Scientist: The target is a helix-turn-helix domain-containing protein from Pseudonocardiaceae: MSALVSTNERDVLLANEDDQRAARALVGQLSEVPQFTAEPAAADPDGQVRVPRALSALIAHVVRAVAQGHTITVSSMPEELTTTTAANLLGISRPTLMRKIAAGDIPAHKVGSHTRLLTADVLAEREARRQRQIQALADLRDLEDEG

The starting binder is an antibody Fv: VH: EVQLQQSGPELVQPGASVKISCKTSGYDITDEQMHWVKQSHGKSLEWIGGIDPDDDEISYKQSFKDKATLTVDKSSSTAYMELNSLTSEDSAVYYCATGVFLYWGQGTLVTVSA VL: DILLTQSPAILSVSPGERVSFSCRASQSVDFLFHWFQQRINGSPRLLIEYASKLVSGIPSRFSGSGSGTDFTLTINSVESEDIADYYCQQFEFNPYTFGSGTKLEIK

The predicted pose of the binder on its target:
């Protein structure tokens, strides 16, 4: 197993077929909410480090992705977005975003004189829009049964 | 089903104009920008510009600023792109797409006769 | 303008093989990045949004990874219906730009 580190602070982990096979085997043995343990770095020969449940869930998620043959890239999203980036993400103009913020439709805050949005809040709005679109699609399928 | 239905193919002479329509159904046209994308035969996709129907804000790729004009008629849920002063280099398929590019029209072939 | 470089131009694989498509941006576009499929005579179809999120209704054999400048689309077991052109797109910066495409062929 090898990792490639780019100059853009990313690691790419490439799992070969043996790793994928091992991951599939492990997934078949995991509960829905697994708990992992690890060997401590210190000189306690009988010690175990219990991995907190949230980190165990993250580890399990990665193992399941490897089992499906996914390429793993370790990176992070910024915690906050500018209004321009948030507008592009949502597929609207920046003036439209600013009106939605003023109306209280999307949470935002000030950092000095600049308006910022939490990435999580913008993604939640994107998902809410997707759900409305999915519902409209389901309604149209019901109409198609008439033809 | 969200649908973006574009007007049919156009065969036009050099120097003419063409206006392509993109009628939406199954969602509120004001929810997102409408984008227009050009694809010449055998080539990649090229973003032309987008219009936000909520505030009529328009952005263009600079090379299309004097070529394309984007409008929206909210009452008919229809977006339009007009291409002026057509040349053979404008022959392509033109697509409309929603603001997050999830839904696309079927494309409109424009052929400028030599 | 942000240049998106896709490689290779053509991928020729057998059914059931794993295949990966590469797209590199000339500068960081963070995670405002999409992958599209376009079958012959068809419109572009969004597969992966925001670099890594699988669009509802797209088969789970598709996955996306990367952020910043280097992005990868993977099909973990290619099927004949996957014959198409694949395009990457960035929308962090105006003008929005697309890559030149990679054609997937099935032997």
């Amino acid at each position: 197993m090898s990792a490639l580190v780019s100059t853009n602070e990313r690691d790419v982990l490439l799992a070969n077929e043996d790793d994928q096979r091992a991951a599939r085997a492990l997934v078949g043995q995991l509960s829905e909410v697994p708990q992992f343990t690890a060997e401590p770095a210190a000189a306690d020969p009988d010690g175990q480090v219990r991995v907190p449940r949230a980190l165990s869930a993250l580890i399990a998620h990665v193992v399941r992705a490897v089992a499906q043959g996914h390429t793993i890239t370790v990176s992070s999203m910024p915690e906050e977005l500018t209004t321009t980036t948030a507008a592009n993400l949502l597929g609207i103009s920046r003036p439209t975003l600013m009106r939605k913020i003023a109306a209280g439709d999307i949470p935002a805050h000030k950092v000095g004189s600049h308006t910022r949005l939490l990435t999580a809040d913008v993604l939640a709005e994107r998902e809410a829009r997707r759900q409305r679109q999915i519902q409209a699609l389901a309604d149209l399928r019901d109409l198609e049964d008439e033809g | 089903e969200v649908q973006l239905q574009q007007s049919g193919p156009e065969l036009v002479q050099p120097g003419a104009s063409v206006k392509i329509s993109c009628k939406t159904s199954g969602y509120d046209i004001t929810d997102e920008q409408m984008h227009w994308v050009k694809q010449s035969h055998g080539k990649s996709l090229e973003w032309i510009g987008g219009i936000d129907p909520d505030d009529d804000e328009i952005s263009y790729k600079q090379s299309f600023k004097d070529k394309a004009t984007l409008t929206v008629d909210k009452s008919s849920s229809t977006a339009y792109m007009e291409l002026n002063s057509l040349t053979s280099e404008d022959s392509a398929v033109y697509y409309c797409a929603t603001g997050v590019f999830l839904y696309w029209g079927q494309g409109t072939l424009v052929t400028v006769s030599a | 303008d942000i240049l998106l470089t896709q490689s290779p131009a053509i991928l020729s694989v057998s059914p059931g093989e794993r295949v990966s498509f590469s797209c590199r941006a000339s500068q960081s576009v963070d995670f405002l990045f999409h992958w599209f499929q376009q079958r012959i005579n068809g419109s572009p179809r969004l597969l992966i949004e925001y670099a890594s999120k699988l669009v509802s209704g797209i088969p789970s054999r598709f996955s996306g990874s990367g952020s910043g400048t280097d992005f990868t689309l993977t099909i973990n077991s290619v099927e004949s219906e996957d014959i198409a052109d694949y395009y990457c797109q960035q929308f962090e910066f105006n003008p929005y730009t697309f890559g030149s495409g990679t054609k997937l062929e099935i032997k």

Where do they meet?

Colleague: The site runs from target Met77 and Pro78, through the stretch from Thr85 to Arg99, to a helix bearing Arg126, Arg129, Arg130 and Gln133. Numbering is sequential along each chain; I label binder residues VH or VL, and unlabelled residues are the target's. All structures and binding effects here are computed predictions, not experimental findings. Each round is compared with the template, the best design so far.

Scientist: Would VH D54A with VH L102D make a stronger or weaker candidate?

Colleague: Stronger, the prediction suggests, so both enter the template. In CDR-H3, VH Leu102 lies against Arg130, whereas aspartate forms a salt bridge with Arg126. An acid plausibly suits this basic helix better, and VH Glu32 also picks up Arg129. VH Ala54 gives up a salt bridge to Arg99, but the two substitutions' contributions cannot be separated.

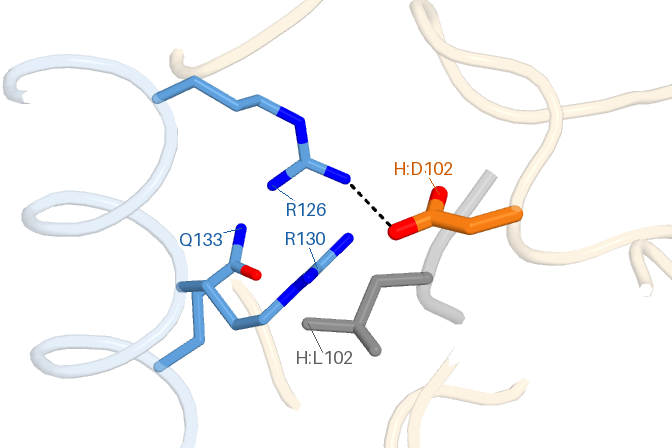
VH L102D beside target Arg126, Arg130 and Gln133, with the old side chain gray, the new one orange and target residues blue. In every panel, a dashed line is a polar contact in that particular model; a bond that most other predictions lack is treated as absent in the text.

Scientist: Does binding get worse or better with VL E49S, Y50D and S52T?

Colleague: Better, by prediction, and all three carry forward. VL Tyr50, in CDR-L2, packs against and hydrogen-bonds to Leu89 and Arg126; aspartate trades that for a salt bridge to Arg126. Serine at framework position VL 49 drops a bridge to Arg130, and VH Asp102 switches from Arg126 to Arg130. The acids may now be better distributed between these arginines. VL 52 makes no lasting contact either way.

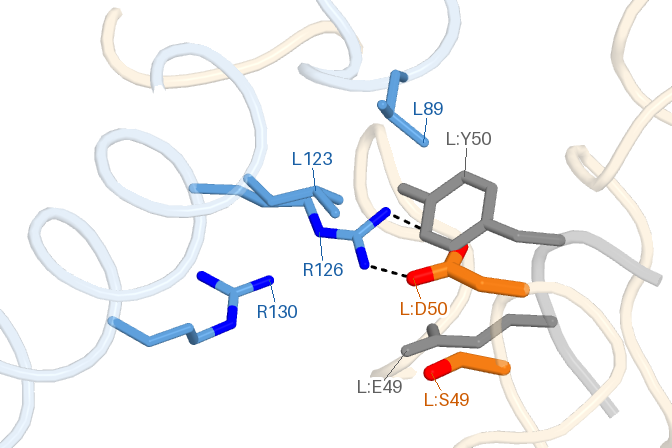
VL Y50D and E49S with target Leu89, Leu123, Arg126 and Arg130.

Scientist: Say we put in VH D102L with VL S49E and D50Y. Gain, loss or no real change?

Colleague: A predicted loss, so the template stays. These reversions restore the VL Glu49 bridge to Arg130 and the tyrosine's contacts, but remove the bridges from VH Asp102 and VL Asp50. VH Glu32 also lets go of Arg129. The placement of the acids appears to matter.

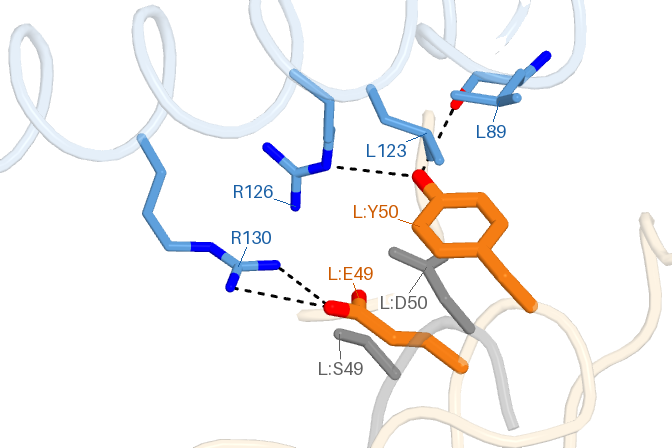
VL D50Y and S49E with target Leu89, Leu123, Arg126 and Arg130.

Scientist: I need a binder at least as good as the template. Does VH D52T and G99T with VL Y96L clear that bar?

Colleague: No, it is predicted to fall far short, and no reliable pose emerges. In the template, VH Asp52 in CDR-H2 hydrogen-bonds to Ser93 and Thr96, VL Tyr96 in CDR-L3 bonds to Asn88, and VH Gly99 grazes Gly91. Disturbing two polar anchors while adding bulk could explain it.

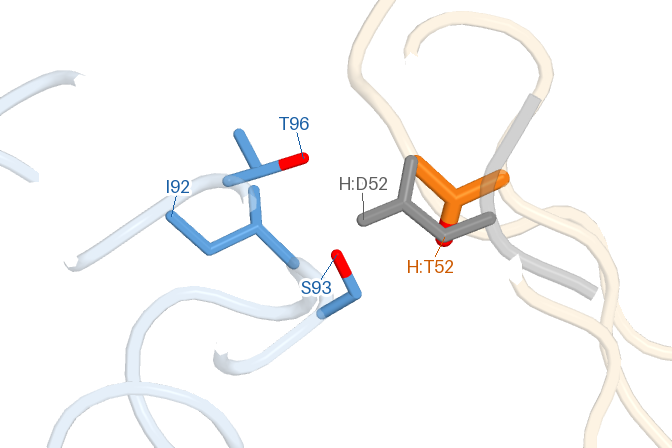
VH D52T near target Ile92, Ser93 and Thr96.

Scientist: Is VH D31Y with VL L32T and Y96L stronger or weaker than the template?

Colleague: Weaker, as modelled. VH Tyr31 keeps the backbone hydrogen bond to Arg129 but rests against Gln133 instead of bonding to it. The smaller VL Thr32 loses most of leucine's packing on Thr85, Asn88 and Leu89, and VL Leu96 no longer holds Asn88. A looser grip on that helix is a likely contributor.

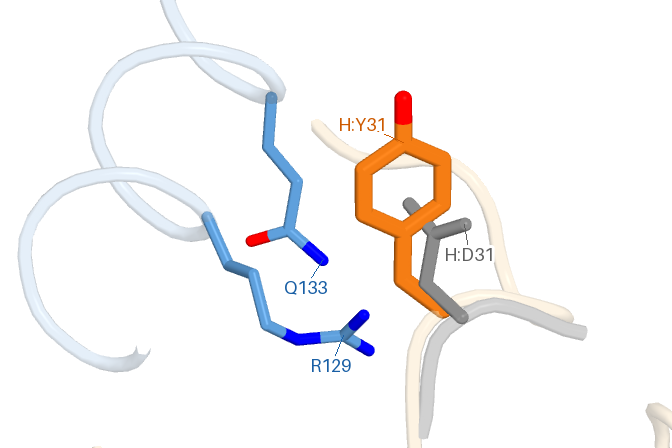
VH D31Y near target Arg129 and Gln133.

Scientist: Is the effect of VH E32S and D102G on affinity positive, negative or null?

Colleague: Strongly negative in the prediction, with no dependable pose. The template's VH Glu32 pairs with Arg129 and Arg130, and VH Asp102 with Arg130. Serine and glycine are short and neutral, so both arginines presumably lose their charged partners.

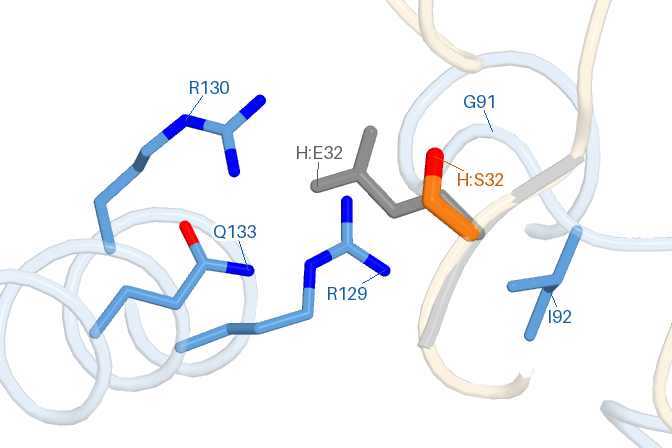
VH E32S overlaid on the template's pose, with target Arg129, Arg130 and Gln133.

Scientist: Would VH D31S and E57R with VL Y96V be a stronger or weaker candidate?

Colleague: Much weaker, it seems from the prediction, and its placement is uncertain. Valine cannot supply the VL Tyr96 hydrogen bond to Asn88. VH Asp31 normally bonds to Arg129 and Gln133, while VH Glu57 lies against Ser93. Removing both acids and adding an arginine may also suit this basic site poorly.

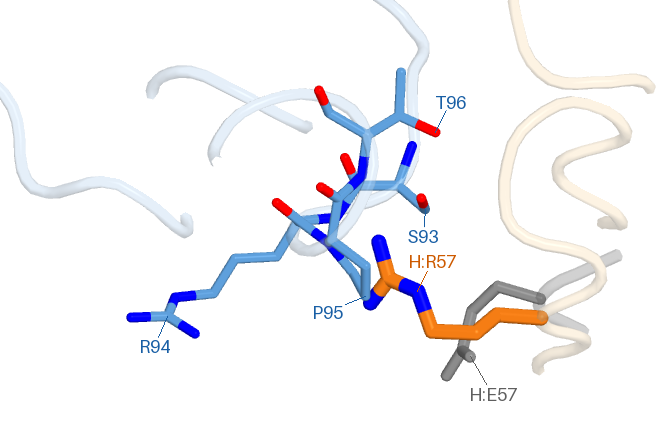
VH E57R overlaid on the template's pose, with target Ser93, Arg94, Pro95 and Thr96.

Scientist: Does binding get worse or better with VH D55N and T98Y plus VL D50R?

Colleague: Far worse is the expectation, with no trustworthy pose to inspect. VL Arg50 would put a positive charge where aspartate pairs with Arg126. VH Asn55 cannot keep the salt bridge to Arg99, and VH Tyr98 adds a large ring where threonine just brushes Arg130. Repulsion and crowding are both plausible.

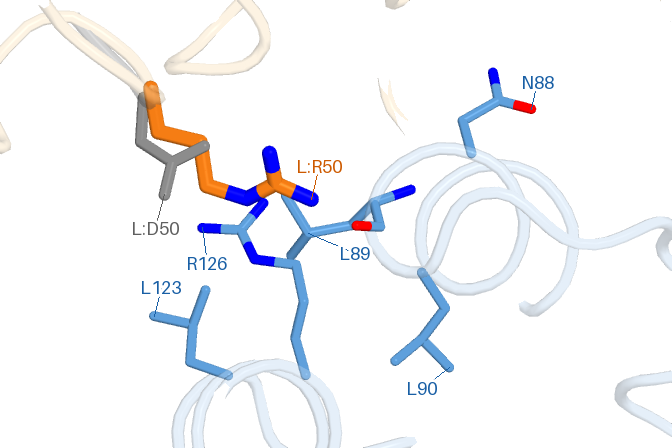
VL D50R overlaid on the template's pose, with target Leu89, Leu123 and Arg126.

Scientist: Say we engineer in VH D52Y and G99L. Gain, loss or no real change?

Colleague: A large computed loss, and the pose shifts. VH Tyr52 lies against Ile92, Ser93 and Thr96 but lacks aspartate's hydrogen bonds. VH Leu99 gains a backbone bond to Arg130, while VH Asp55 loses its bond to the Thr96 backbone. The extra bulk may displace a polar network that packing cannot replace.

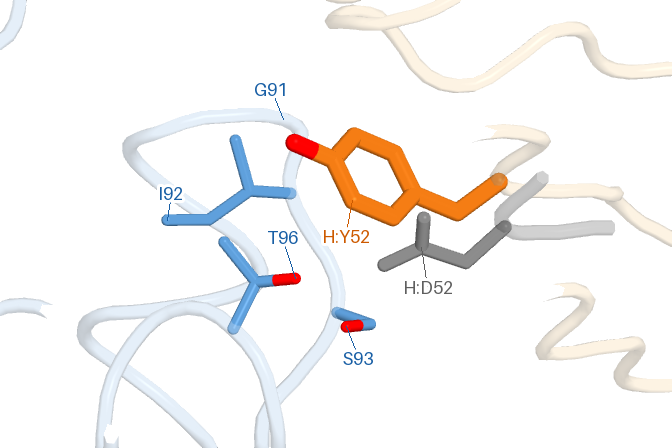
VH D52Y with target Gly91, Ile92, Ser93 and Thr96.

Scientist: Does VH V100G and D102L with VL D50Y at least match the template?

Colleague: No, its predicted binding falls well short, and no pose is convincing. Glycine removes the VH Val100 side chain that sits against Leu90 and Arg126. The other substitutions remove the acids paired with Arg130 and Arg126, so nonpolar contact and charge pairing probably suffer together.

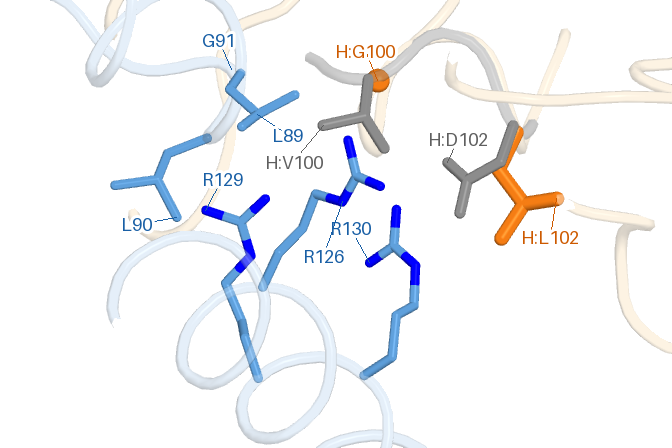
VH V100G and D102L overlaid on the template's pose, with target Leu90, Arg126 and Arg130.

Scientist: Is VH Q33M with VL D50Y and T52S a stronger or weaker binder?

Colleague: Weaker, by prediction. VH Met33 keeps glutamine's backbone bond to Gly91 and its packing on Gly91 and Ile92, and VL Ser52 only skims the target. VL Tyr50 regains Leu89 but forfeits the Arg126 salt bridge, while VL Leu32 and VL Phe91 lose Leu89. That points toward the tyrosine, without isolating it.

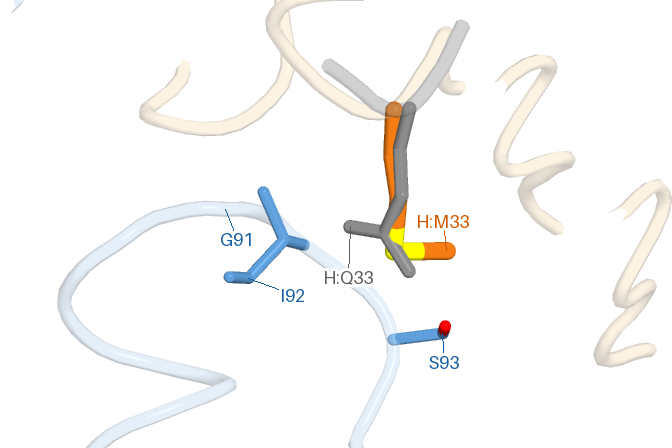
VH Q33M beside target Gly91, Ile92 and Ser93.

Scientist: Is the effect of VH D55A with VL K53Y positive, negative or null?

Colleague: About null for predicted affinity, so the template stays. VH Ala55 gives up hydrogen bonds to Ser93 and Thr96 and the bridge to Arg99. VL Tyr53 makes no steady contact, but removes a positive charge near Arg126. Either the effects offset each other, or VH Asp55 matters less than its contacts suggest.

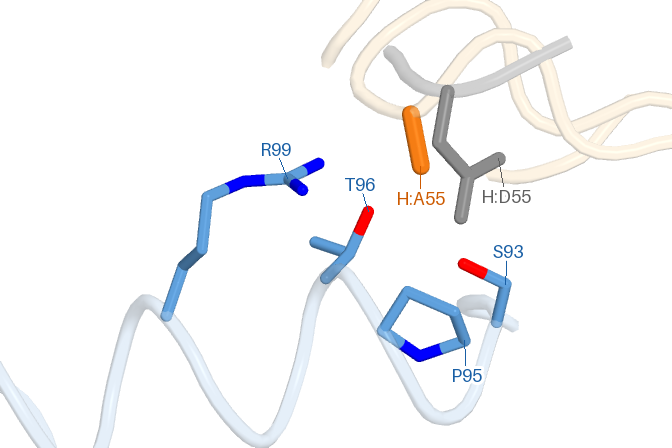
VH D55A with target Ser93, Pro95, Thr96 and Arg99.

Scientist: Would VH G99V and D102K make a stronger or weaker candidate?

Colleague: Far weaker, as modelled, with no settled pose. Lysine replaces the acid paired with Arg130 and would be expected to repel it. Valine adds a branched side chain near Gly91, where CDR-H3 may need glycine's small size or backbone freedom.

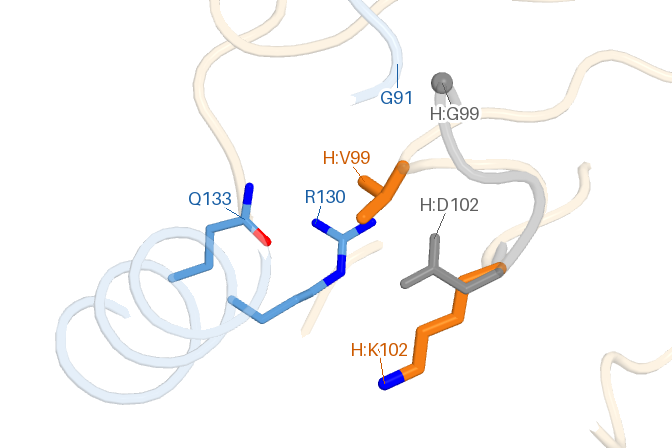
VH D102K and G99V overlaid on the template's pose, with target Gly91, Arg130 and Gln133.

Scientist: Does binding get worse or better with VH G26Q and T98D plus VL Y96T?

Colleague: Much worse, the prediction says. VH Asp98 gains a salt bridge to Arg130, and VH Gln26 remains peripheral. However, VL Thr96 loses Asn88, and VH Asp31 exchanges its backbone bond to Arg129 for salt bridges to Arg129 and Lys100. Extra charge pairs apparently do not make up for the lost fit.

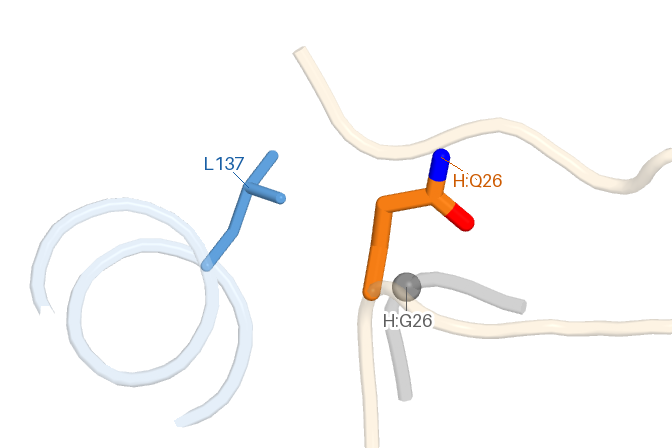
VH G26Q near target Leu137.

Scientist: Say we introduce VH T98V with VL F31V and F91L. Gain, loss or no real change?

Colleague: A large predicted loss, without a reliable pose. In CDR-L1, VL Phe31 covers a mostly nonpolar patch of Met77, Pro78, Leu81, Leu89 and Thr119, while VL Phe91 lies against Asn88 and Leu89. Smaller side chains probably leave gaps there. VH Val98 also removes a hydroxyl near Arg130.

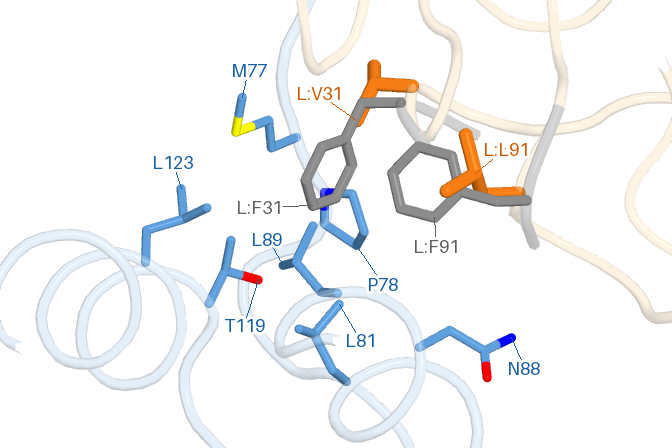
VL F31V and F91L overlaid on the template's pose, with target Met77, Pro78, Leu81, Asn88 and Leu89.

Scientist: With the template as the bar, does VH G26A and E32W plus VL S49Y clear it?

Colleague: No, it is expected to miss widely, and its pose is unresolved. Tryptophan cannot replace the VH Glu32 bridges to Arg129 and Arg130. VL Tyr49 might crowd Arg126, which serine hardly reaches, while VH Ala26 adds a methyl at the rim near Gln133.

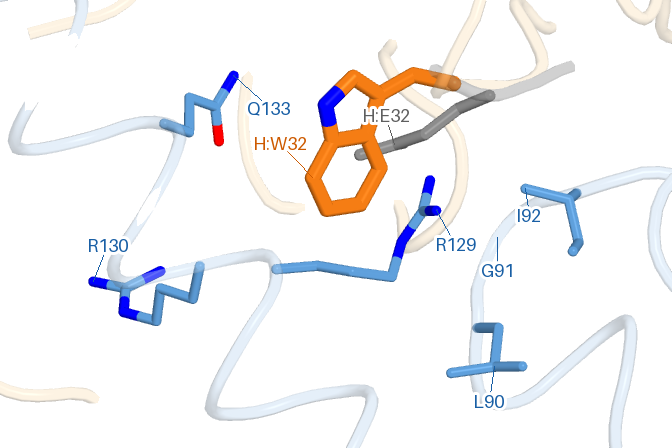
VH E32W with target Gly91, Arg129, Arg130 and Gln133.

Scientist: Is VH Y27H and Q33M with VL E92F stronger or weaker than the template?

Colleague: Stronger, by prediction, and all three carry forward. VL Phe92 keeps the backbone bond to Asn88 and adds packing on Thr85. VH His27 meets Gln133 as tyrosine does, and VH Met33 preserves the contacts with Gly91 and Ile92. Backbone bonds can survive a side-chain swap, and the new ring may add useful surface, though no substitution is isolated.

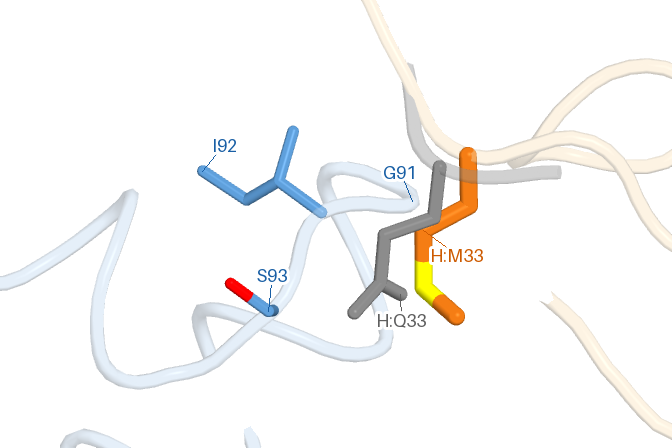
VH Q33M with target Gly91, Ile92 and Ser93.

Scientist: Which design is best overall?

Colleague: This one, predicted to bind far better than the start. It carries VH Y27H, Q33M, D54A and L102D, with VL E49S, Y50D, S52T and E92F: VH: EVQLQQSGPELVQPGASVKISCKTSGHDITDEMMHWVKQSHGKSLEWIGGIDPADDEISYKQSFKDKATLTVDKSSSTAYMELNSLTSEDSAVYYCATGVFDYWGQGTLVTVSA VL: DILLTQSPAILSVSPGERVSFSCRASQSVDFLFHWFQQRINGSPRLLISDATKLVSGIPSRFSGSGSGTDFTLTINSVESEDIADYYCQQFFFNPYTFGSGTKLEIK

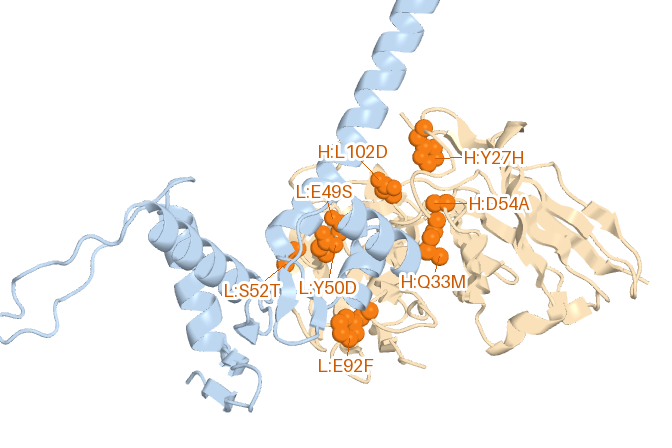
The final complex, with the target pale blue, the binder pale orange and side chains that differ from the start as orange spheres.

Scientist: So what does this target want from a binder?

Colleague: The predictions favor well-placed acids facing its arginines: VH Glu32 at Arg129 and Arg130, VH Asp102 at Arg130, and VL Asp50 at Arg126. They favor hydrogen bonds from VH Asp52 to Ser93 and Thr96, and from VL Tyr96 to Asn88. Nonpolar packing comes from VL Phe31, VL Leu32, VL Phe91 and VL Phe92 around Thr85 to Leu89, and from VH Val100 at Leu90.

They disfavor designs that put positive charges opposite the arginines, enlarge VH Gly99, or shrink the contacting VL aromatics. Because the substitutions come in groups, each single-position preference remains an inference.